The starting design is a helical minibinder of 91 residues, modelled against an S100-A9-like protein from Sauria. Its third helix lies across a largely hydrophobic face of the target, with the other two helices flanking it. A structure prediction model supplies every structure and outcome here, and none is measured.

Target: MKTLMEQGLECVVNIFHQYCFGKHPDDYLQPEEFKKMLKEQAQPFLRDTTPDGVSQDAYIDQLFKKADRDHNGKLKFTEVIVVVAGALIDAHNRSHGHEHGHGHGHSHDDGHGHGHSH

Starting design: SNADGVSEAELRSLASKLISIAEWDLRMLQEQERRAREEGSGESPAARRRRLEKIALLEEGIKEMKALYDAGQYEYVLAFAIFVLFPVMFQ

Predicted structure:
């Protein structure tokens, strides 16, 4: 019997490899494959992490550039999970603040985090 | 396999932060449940059932992430949080 972790990791690896299929599947994602993967498989992530005033397409392009540490125009699995993890942490910090989501002013639209102005 | 610009120290730091985020979410949901039980909330039975399901998922997921973290398997912690745990929490 597979644990939740095992099932999830298998699913993630399989999804990653499905989007790596170009002429030469080499376990890397090209920019278009990365964008397609996020848009098709990770909409809740994009919805919750994309900063105000930035389109999802532009944000994905920013994430790709940030993740591509080798500057070789493609991402391996580790680079993908690192950049996505950073985006999740950044979004959490924006939504909940260092004060655990307690707004100290009612003039901020996004300062309250979970459970107030949204 | 971290020679390509991703250090083990960075993976460890990110894993620790993601576990902390999951723990924070669990505590918030547990507090909401405690208030609903003790003070009433007016919420539907379906909404409460969904909260209890999220609590159970976070409890099991945090336990698994901590076990992997303690084993030094930080990349697996990141992948689990990103693709399994947090998508359910964002519903």
């Amino acid at each position: 019997m597979k644990t939740l972790m095992e099932q999830g990791l298998e699913c993630v690896v399989n999804i990653f490899h499905q989007y790596c299929f170009g002429k030469h599947p080499d376990d890397y994602l090209q920019p278009e494959e990365f964008k397609k993967m996020l848009k098709e498989q990770a909409q809740p992530f994009l919805r919750d992490t994309t900063p105000d005033g930035v389109s999802q397409d532009a944000y994905i392009d920013q994430l790709f550039k940030k993740a591509d540490r080798d500057h070789n125009g493609k991402l391996k699995f580790t680079e993908v999970i690192v950049v996505v993890a950073g985006a999740l942490i950044d979004a959490h910090n924006r939504s909940h603040g260092h004060e655990h989501g307690h707004g100290h002013g009612h003039s901020h639209d996004d300062g309250h985090g979970h459970g107030h102005s949204h | 396999s971290n020679a390509d610009g991703v250090s083990e120290a960075e993976l460890r730091s990110l894993a620790s932060k993601l576990i902390s985020i999951a723990e924070w979410d669990l505590r918030m949901l547990q507090e909401q449940e405690r208030r609903a039980r003790e003070e009433g909330s007016g919420e539907s039975p379906a909404a409460r059932r969904r909260r209890l399901e999220k609590i159970a998922l976070l409890e099991e997921g945090i336990k698994e992430m901590k076990a992997l973290y303690d084993a030094g398997q930080y990349e697996y912690v990141l992948a689990f949080a990103i693709f399994v745990l947090f998508p359910v929490m964002f519903q």

The third helix meets the target's Gly8, Val12, Ile81, Val84 and Leu88. The first runs along the target's Val82, Ile89 and His92, and the second covers its Leu4 and Met5. At the edge, the binder's Asp4 and Glu10 form salt bridges with the target's Lys76 and Arg69.

The first round combines L57Y, E64H and E75P. The binder's Leu57 touches the target's Leu4, Glu64 touches Met5, and Glu75 lies against Ile81 and hydrogen-bonds to Thr78. If these mutations are engineered into the binder, the target is predicted to find it much the same partner, so the start remains the running best. The tyrosine moves to Met5, the histidine grazes Leu9, and the proline gives up the hydrogen bond. Gains and losses may cancel.

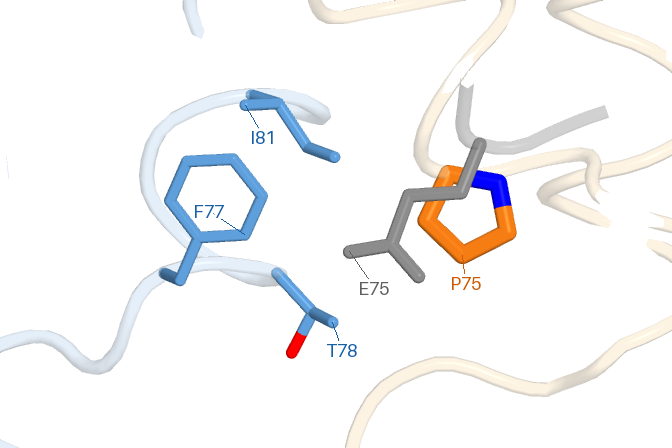
E75P beside the target's Phe77, Thr78 and Ile81, with the old side chain gray, the new one orange and target residues blue. Throughout, dashed lines are the polar contacts of just the one model drawn; the text follows the consensus of the predictions, so the two can differ.

Next come G5V and L18F. The backbone of the binder's Gly5 hydrogen-bonds to the target's Arg69, while Leu18 rests on the target's Ile89. If both are introduced, the predicted verdict for binding is severe impairment. The binder can no longer be placed reliably. Valine may restrict the loop, or phenylalanine may crowd the interface.

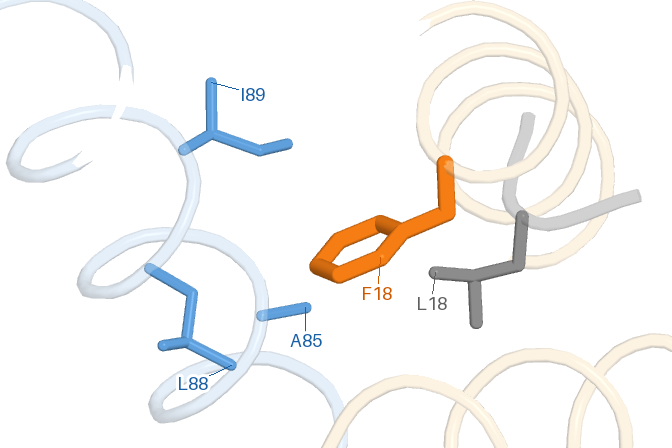
L18F with the target's Ala85, Leu88 and Ile89.

L11F and F90Y alter a leucine that skims the target's Val82 and a phenylalanine set against its Pro44 and Leu88. Carrying both, the binder is predicted to bind far more weakly than the running best. No dependable arrangement emerges. Extra bulk at position 11 or a hydroxyl among nonpolar neighbors at position 90 could be responsible.

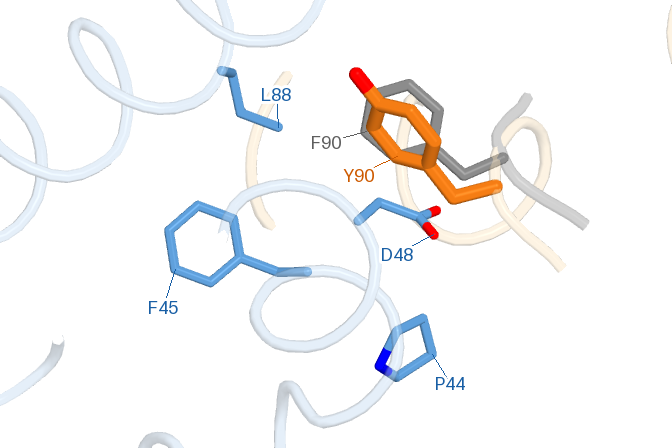
F90Y with the target's Pro44, Phe45, Asp48 and Leu88.

A79H replaces a binder alanine that only just reaches the target's Leu9, Phe77 and Ile81. With this mutation, the target is expected to find the binder a much looser partner. The model settles on no clear binding mode, plausibly because histidine's polar nitrogens would be buried without hydrogen-bond partners.

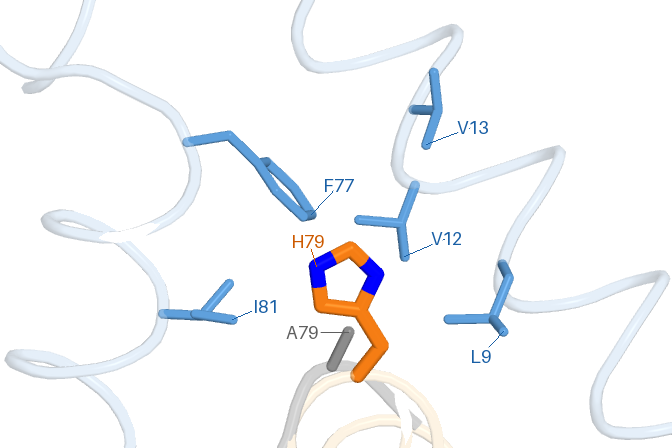
A79H, laid onto the earlier design's pose, with the target's Leu9, Phe77 and Ile81.

A79F changes the same lightly touching alanine. If it is introduced, the predicted verdict is improvement, and this design becomes the running best. Phe79 presses against the target's Leu9, Phe77 and Ile81. The binder shifts, taking its Phe83 from the target's Val12 to Leu4, Gly8 and Cys11. Since histidine and phenylalanine are both rings, the contrast suggests that this pocket has room but needs a nonpolar occupant.

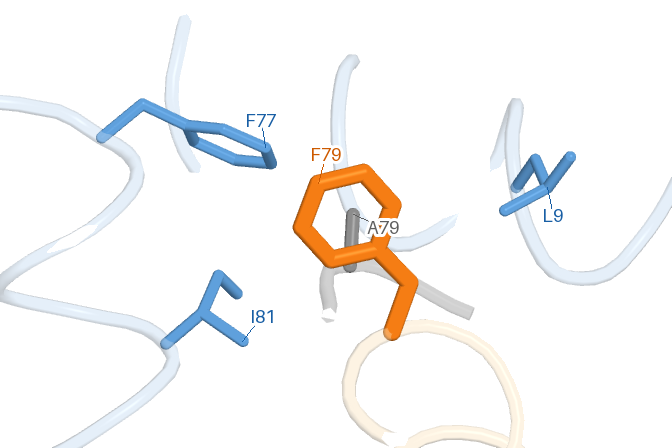
A79F with the target's Leu9, Phe77 and Ile81.

The following round pairs R12H with F83M. The binder's Arg12 has no lasting target contact, while Phe83 covers the target's Leu4, Gly8 and Cys11. Carrying the pair, the binder is predicted to be impaired relative to the running best. His12 stays out of contact, and Met83 meets Gly8 and Leu9 in a shifted pose. A flat ring may better cover the space over glycine, though the other mutation could contribute.

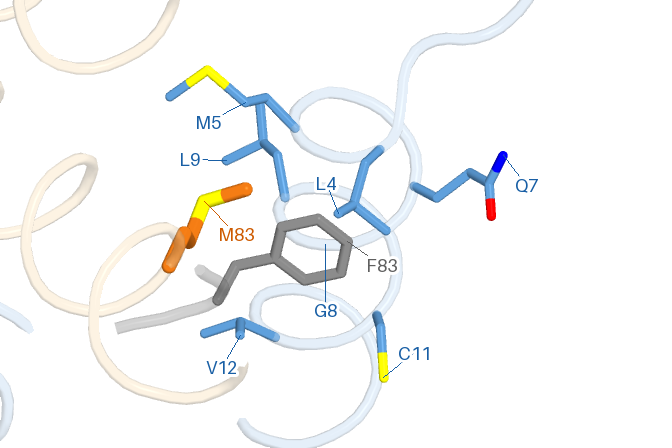
F83M with the target's Leu4, Gly8, Leu9 and Cys11.

E60Q and Y76K change a glutamate lying against the target's Leu4 and a tyrosine brushing its Leu9. With these engineered in, the target is predicted to find the binder a looser partner. Neither replacement holds a contact, and the binder's Leu68 and Phe80 also lose contacts along the target's first helix. Thinner coverage of that helix is a likely cause.

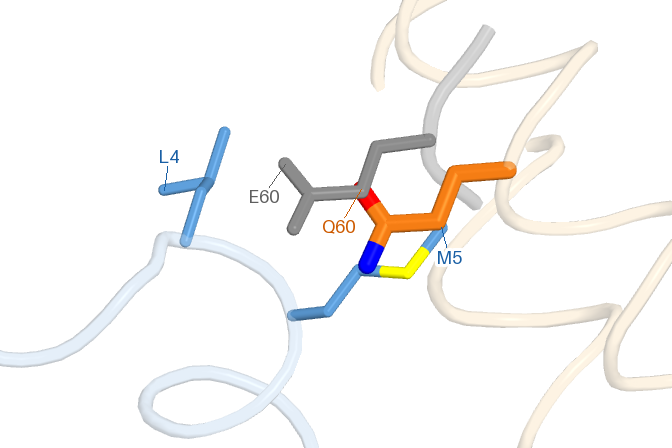
E60Q with the target's Leu4 and Met5.

I82F and L85Y both enlarge side chains on the third helix. The binder's Ile82 sits on the target's Ile81 and Val84, whereas Leu85 has no regular contact. If they are introduced, the computed verdict for binding is heavy impairment. The binder's position becomes uncertain. A ring at 82 may not fit, or tyrosine may disturb the binder's own fold.

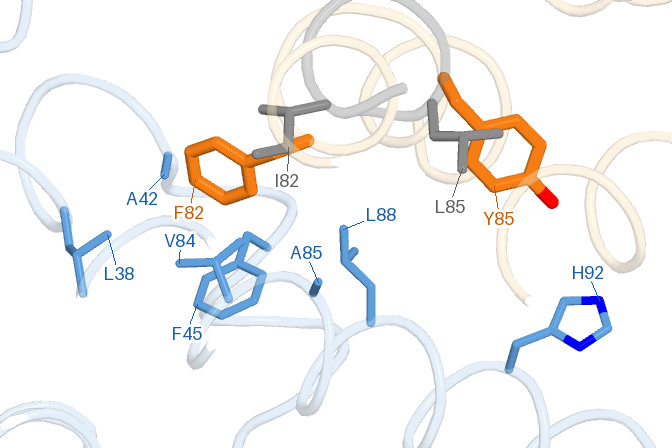
I82F and L85Y with target residues including Val84, Ala85 and Leu88.

Then come E23Q, W24Y and G72K. Of the original residues, only Trp24 engages the target, at its His92 and His96. Carrying all three, the binder is predicted to bind less well than the running best. Tyr24 keeps His96 but loses His92, and the other two remain off the interface. The smaller ring may span the histidines less effectively.

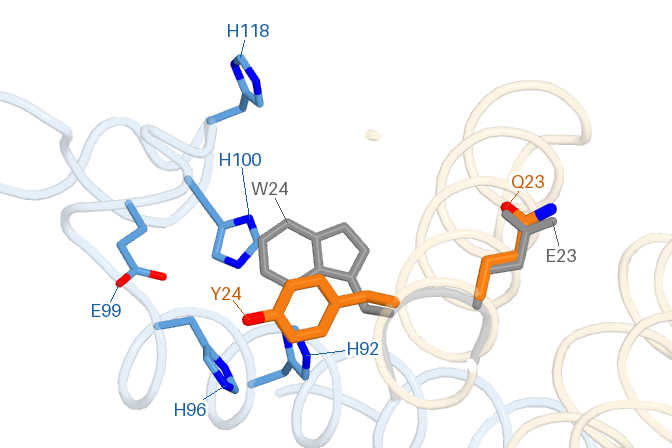
W24Y and E23Q with target residues including His92 and His96.

D4L and F90L replace an aspartate now just skirting the target's Glu79 and a phenylalanine lodged against its Pro44, Phe45 and Leu88. The target is expected to find this variant a far looser partner. The binder shifts, and its new leucine at position 4 makes no stable contact. Leu90 touches the target's Pro44 and Asp48 but leaves Phe45 and Leu88, suggesting lost hydrophobic burial.

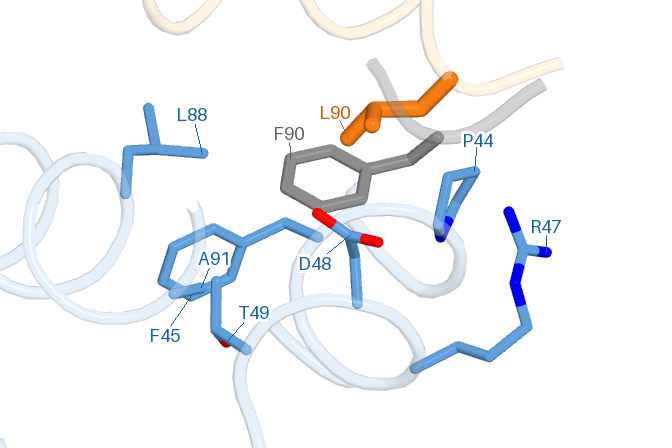
F90L with the target's Pro44, Phe45, Asp48 and Leu88.

I21A shortens a binder side chain that spans the target's Ile89 and His92. If it is introduced, the predicted verdict is impairment. Alanine retains only His92. In the shifted pose, the binder's Asp25 gains hydrogen bonds to the target's His92 and His96, but its Glu60 and Phe80 leave the target's Leu4. The new polar bonds apparently do not repay the lost packing.

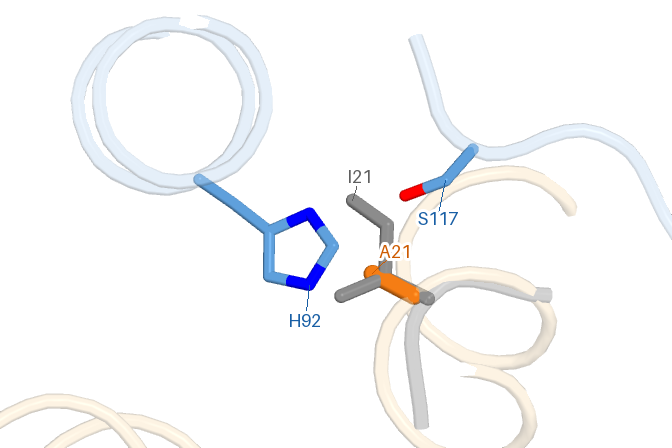
I21A, with the old binder laid onto the new pose, near the target's His92 and Ser117.

E60W, L68T and F86V arrive together. The binder's Glu60 and Leu68 touch the target's Leu4 and Met5, respectively, and Phe86 nestles among its Ala42, Phe45, Val84 and Leu88. Carrying these mutations, the binder is computed to bind far more weakly than the running best. Trp60 keeps Leu4, but Thr68 scarcely reaches Met5 and Val86 loses its contacts. Vacating that hydrophobic pocket is probably costly, although no variant isolates it.

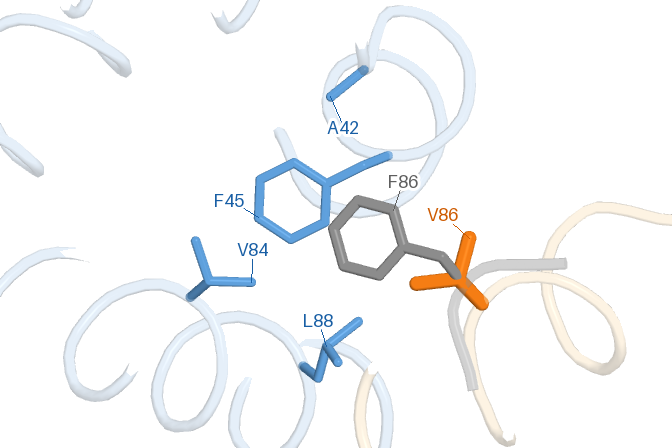
F86V with the target's Ala42, Phe45, Val84 and Leu88.

Another round combines E31R, E64D and F79M. The binder's Glu31 is off the interface, Glu64 grazes the target's Met5, and Phe79 fills the pocket of Leu9, Phe77 and Ile81. With these engineered in, the target is predicted to find the binder a much tighter partner, and all three pass into the new running best. Met79 keeps the same neighbors, Asp64 settles against Met5, and Arg31 makes no steady contact. Flexible, nonpolar methionine may fit the pocket more comfortably, but the credit cannot be divided.

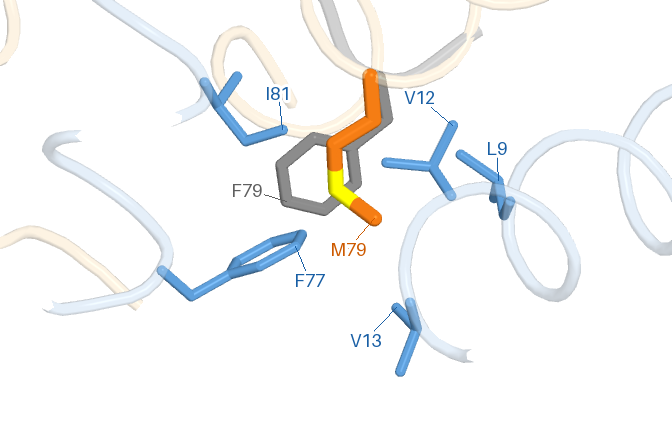
F79M with the target's Leu9, Val12, Phe77 and Ile81.

W24M and F90R exchange two aromatic residues. The binder's Trp24 lies on the target's His92 and His96, and Phe90 reaches its Pro44, Phe45, Asp48, Thr49 and Leu88. If both are introduced, the predicted verdict is severe impairment. The binder shifts, and Met24 trades His96 for His100. Arg90 forms a salt bridge with the target's Asp48, but approaches the like-charged Arg47 and abandons the hydrophobic contacts, probably a poor exchange.

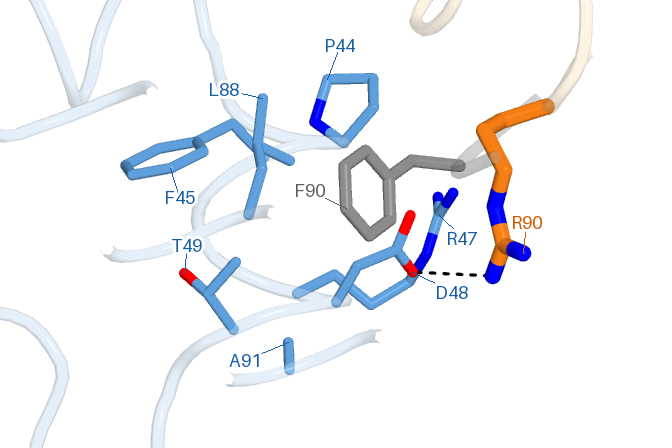
F90R with the target's Phe45, Arg47, Asp48 and Leu88.

G72K and P87Q change two binder residues with no persistent target contact. Carrying them, the binder is predicted to be improved in binding, and it becomes the running best. Neither new side chain engages the target, so direct contacts do not explain the gain. The pose shifts, bringing the binder's Leu18 onto the target's Ala85 and Leu88, and its Met89 onto Pro44. Removing a proline may relax the third helix, though that is an inference.

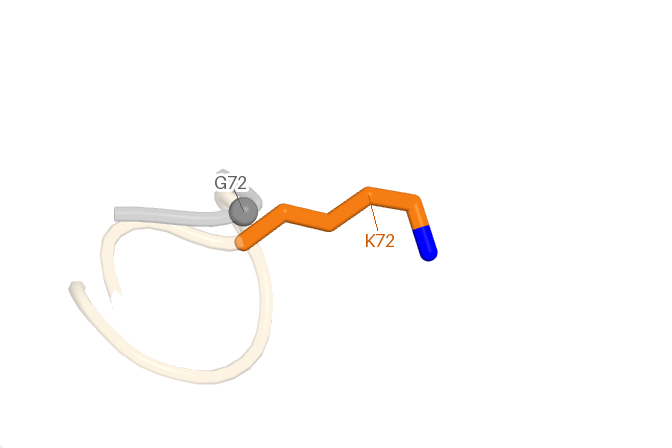
G72K, with no target residue close enough to be drawn.

L18R and E60Q replace a leucine set among the target's Ala85, Leu88 and Ile89 and the glutamate against its Leu4. With this pair, the target is expected to find the binder a far looser partner. No trustworthy complex results. Burying a charge in a nonpolar patch is a likely cause, though E60Q also appeared in an earlier weakened variant.

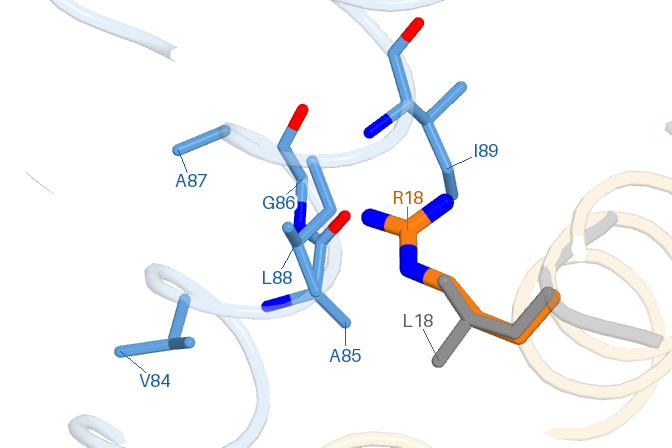
L18R, laid onto the earlier design's pose, with the target's Ala85, Leu88 and Ile89.

The best design overall carries E31R, E64D, G72K, F79M and P87Q. It is predicted to bind far better than the start, with a confidently modelled interface.

Final design: SNADGVSEAELRSLASKLISIAEWDLRMLQRQERRAREEGSGESPAARRRRLEKIALLEEGIKDMKALYDAKQYEYVLMFAIFVLFQVMFQ

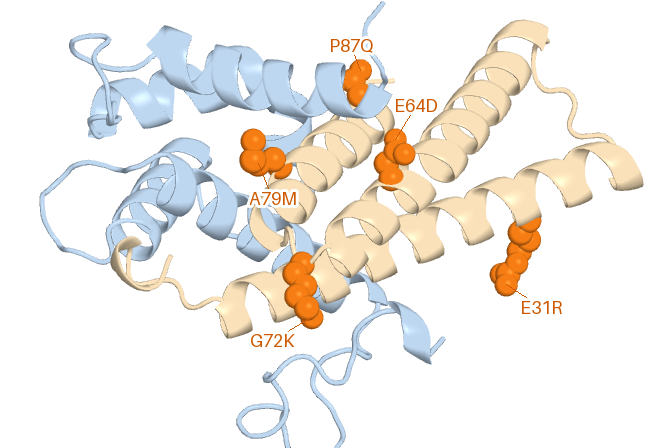
The final complex, with the target pale blue, the binder pale orange and side chains that differ from the start as orange spheres.

The predictions favor a binder that covers this target's hydrophobic face with well-fitted nonpolar side chains. The clearest case is binder position 79, where methionine or phenylalanine fills the pocket of the target's Leu9, Phe77 and Ile81. Ile21 is also worth keeping against the target's Ile89. Evidence from combined mutations supports the binder's Leu18 and Ile82 in the center, and aromatic rings at 83 over the target's Gly8, at 86 by Phe45, at 90 by Pro44 and at 24 by His92 and His96. The best design retains its edge salt bridges to the target's Arg69 and Lys76, and has glutamine in place of the helical proline at 87. The predictions disfavor polar or charged groups in the hydrophobic patches, shrinking the side chains that fill them, and adding bulk where the fit is already close.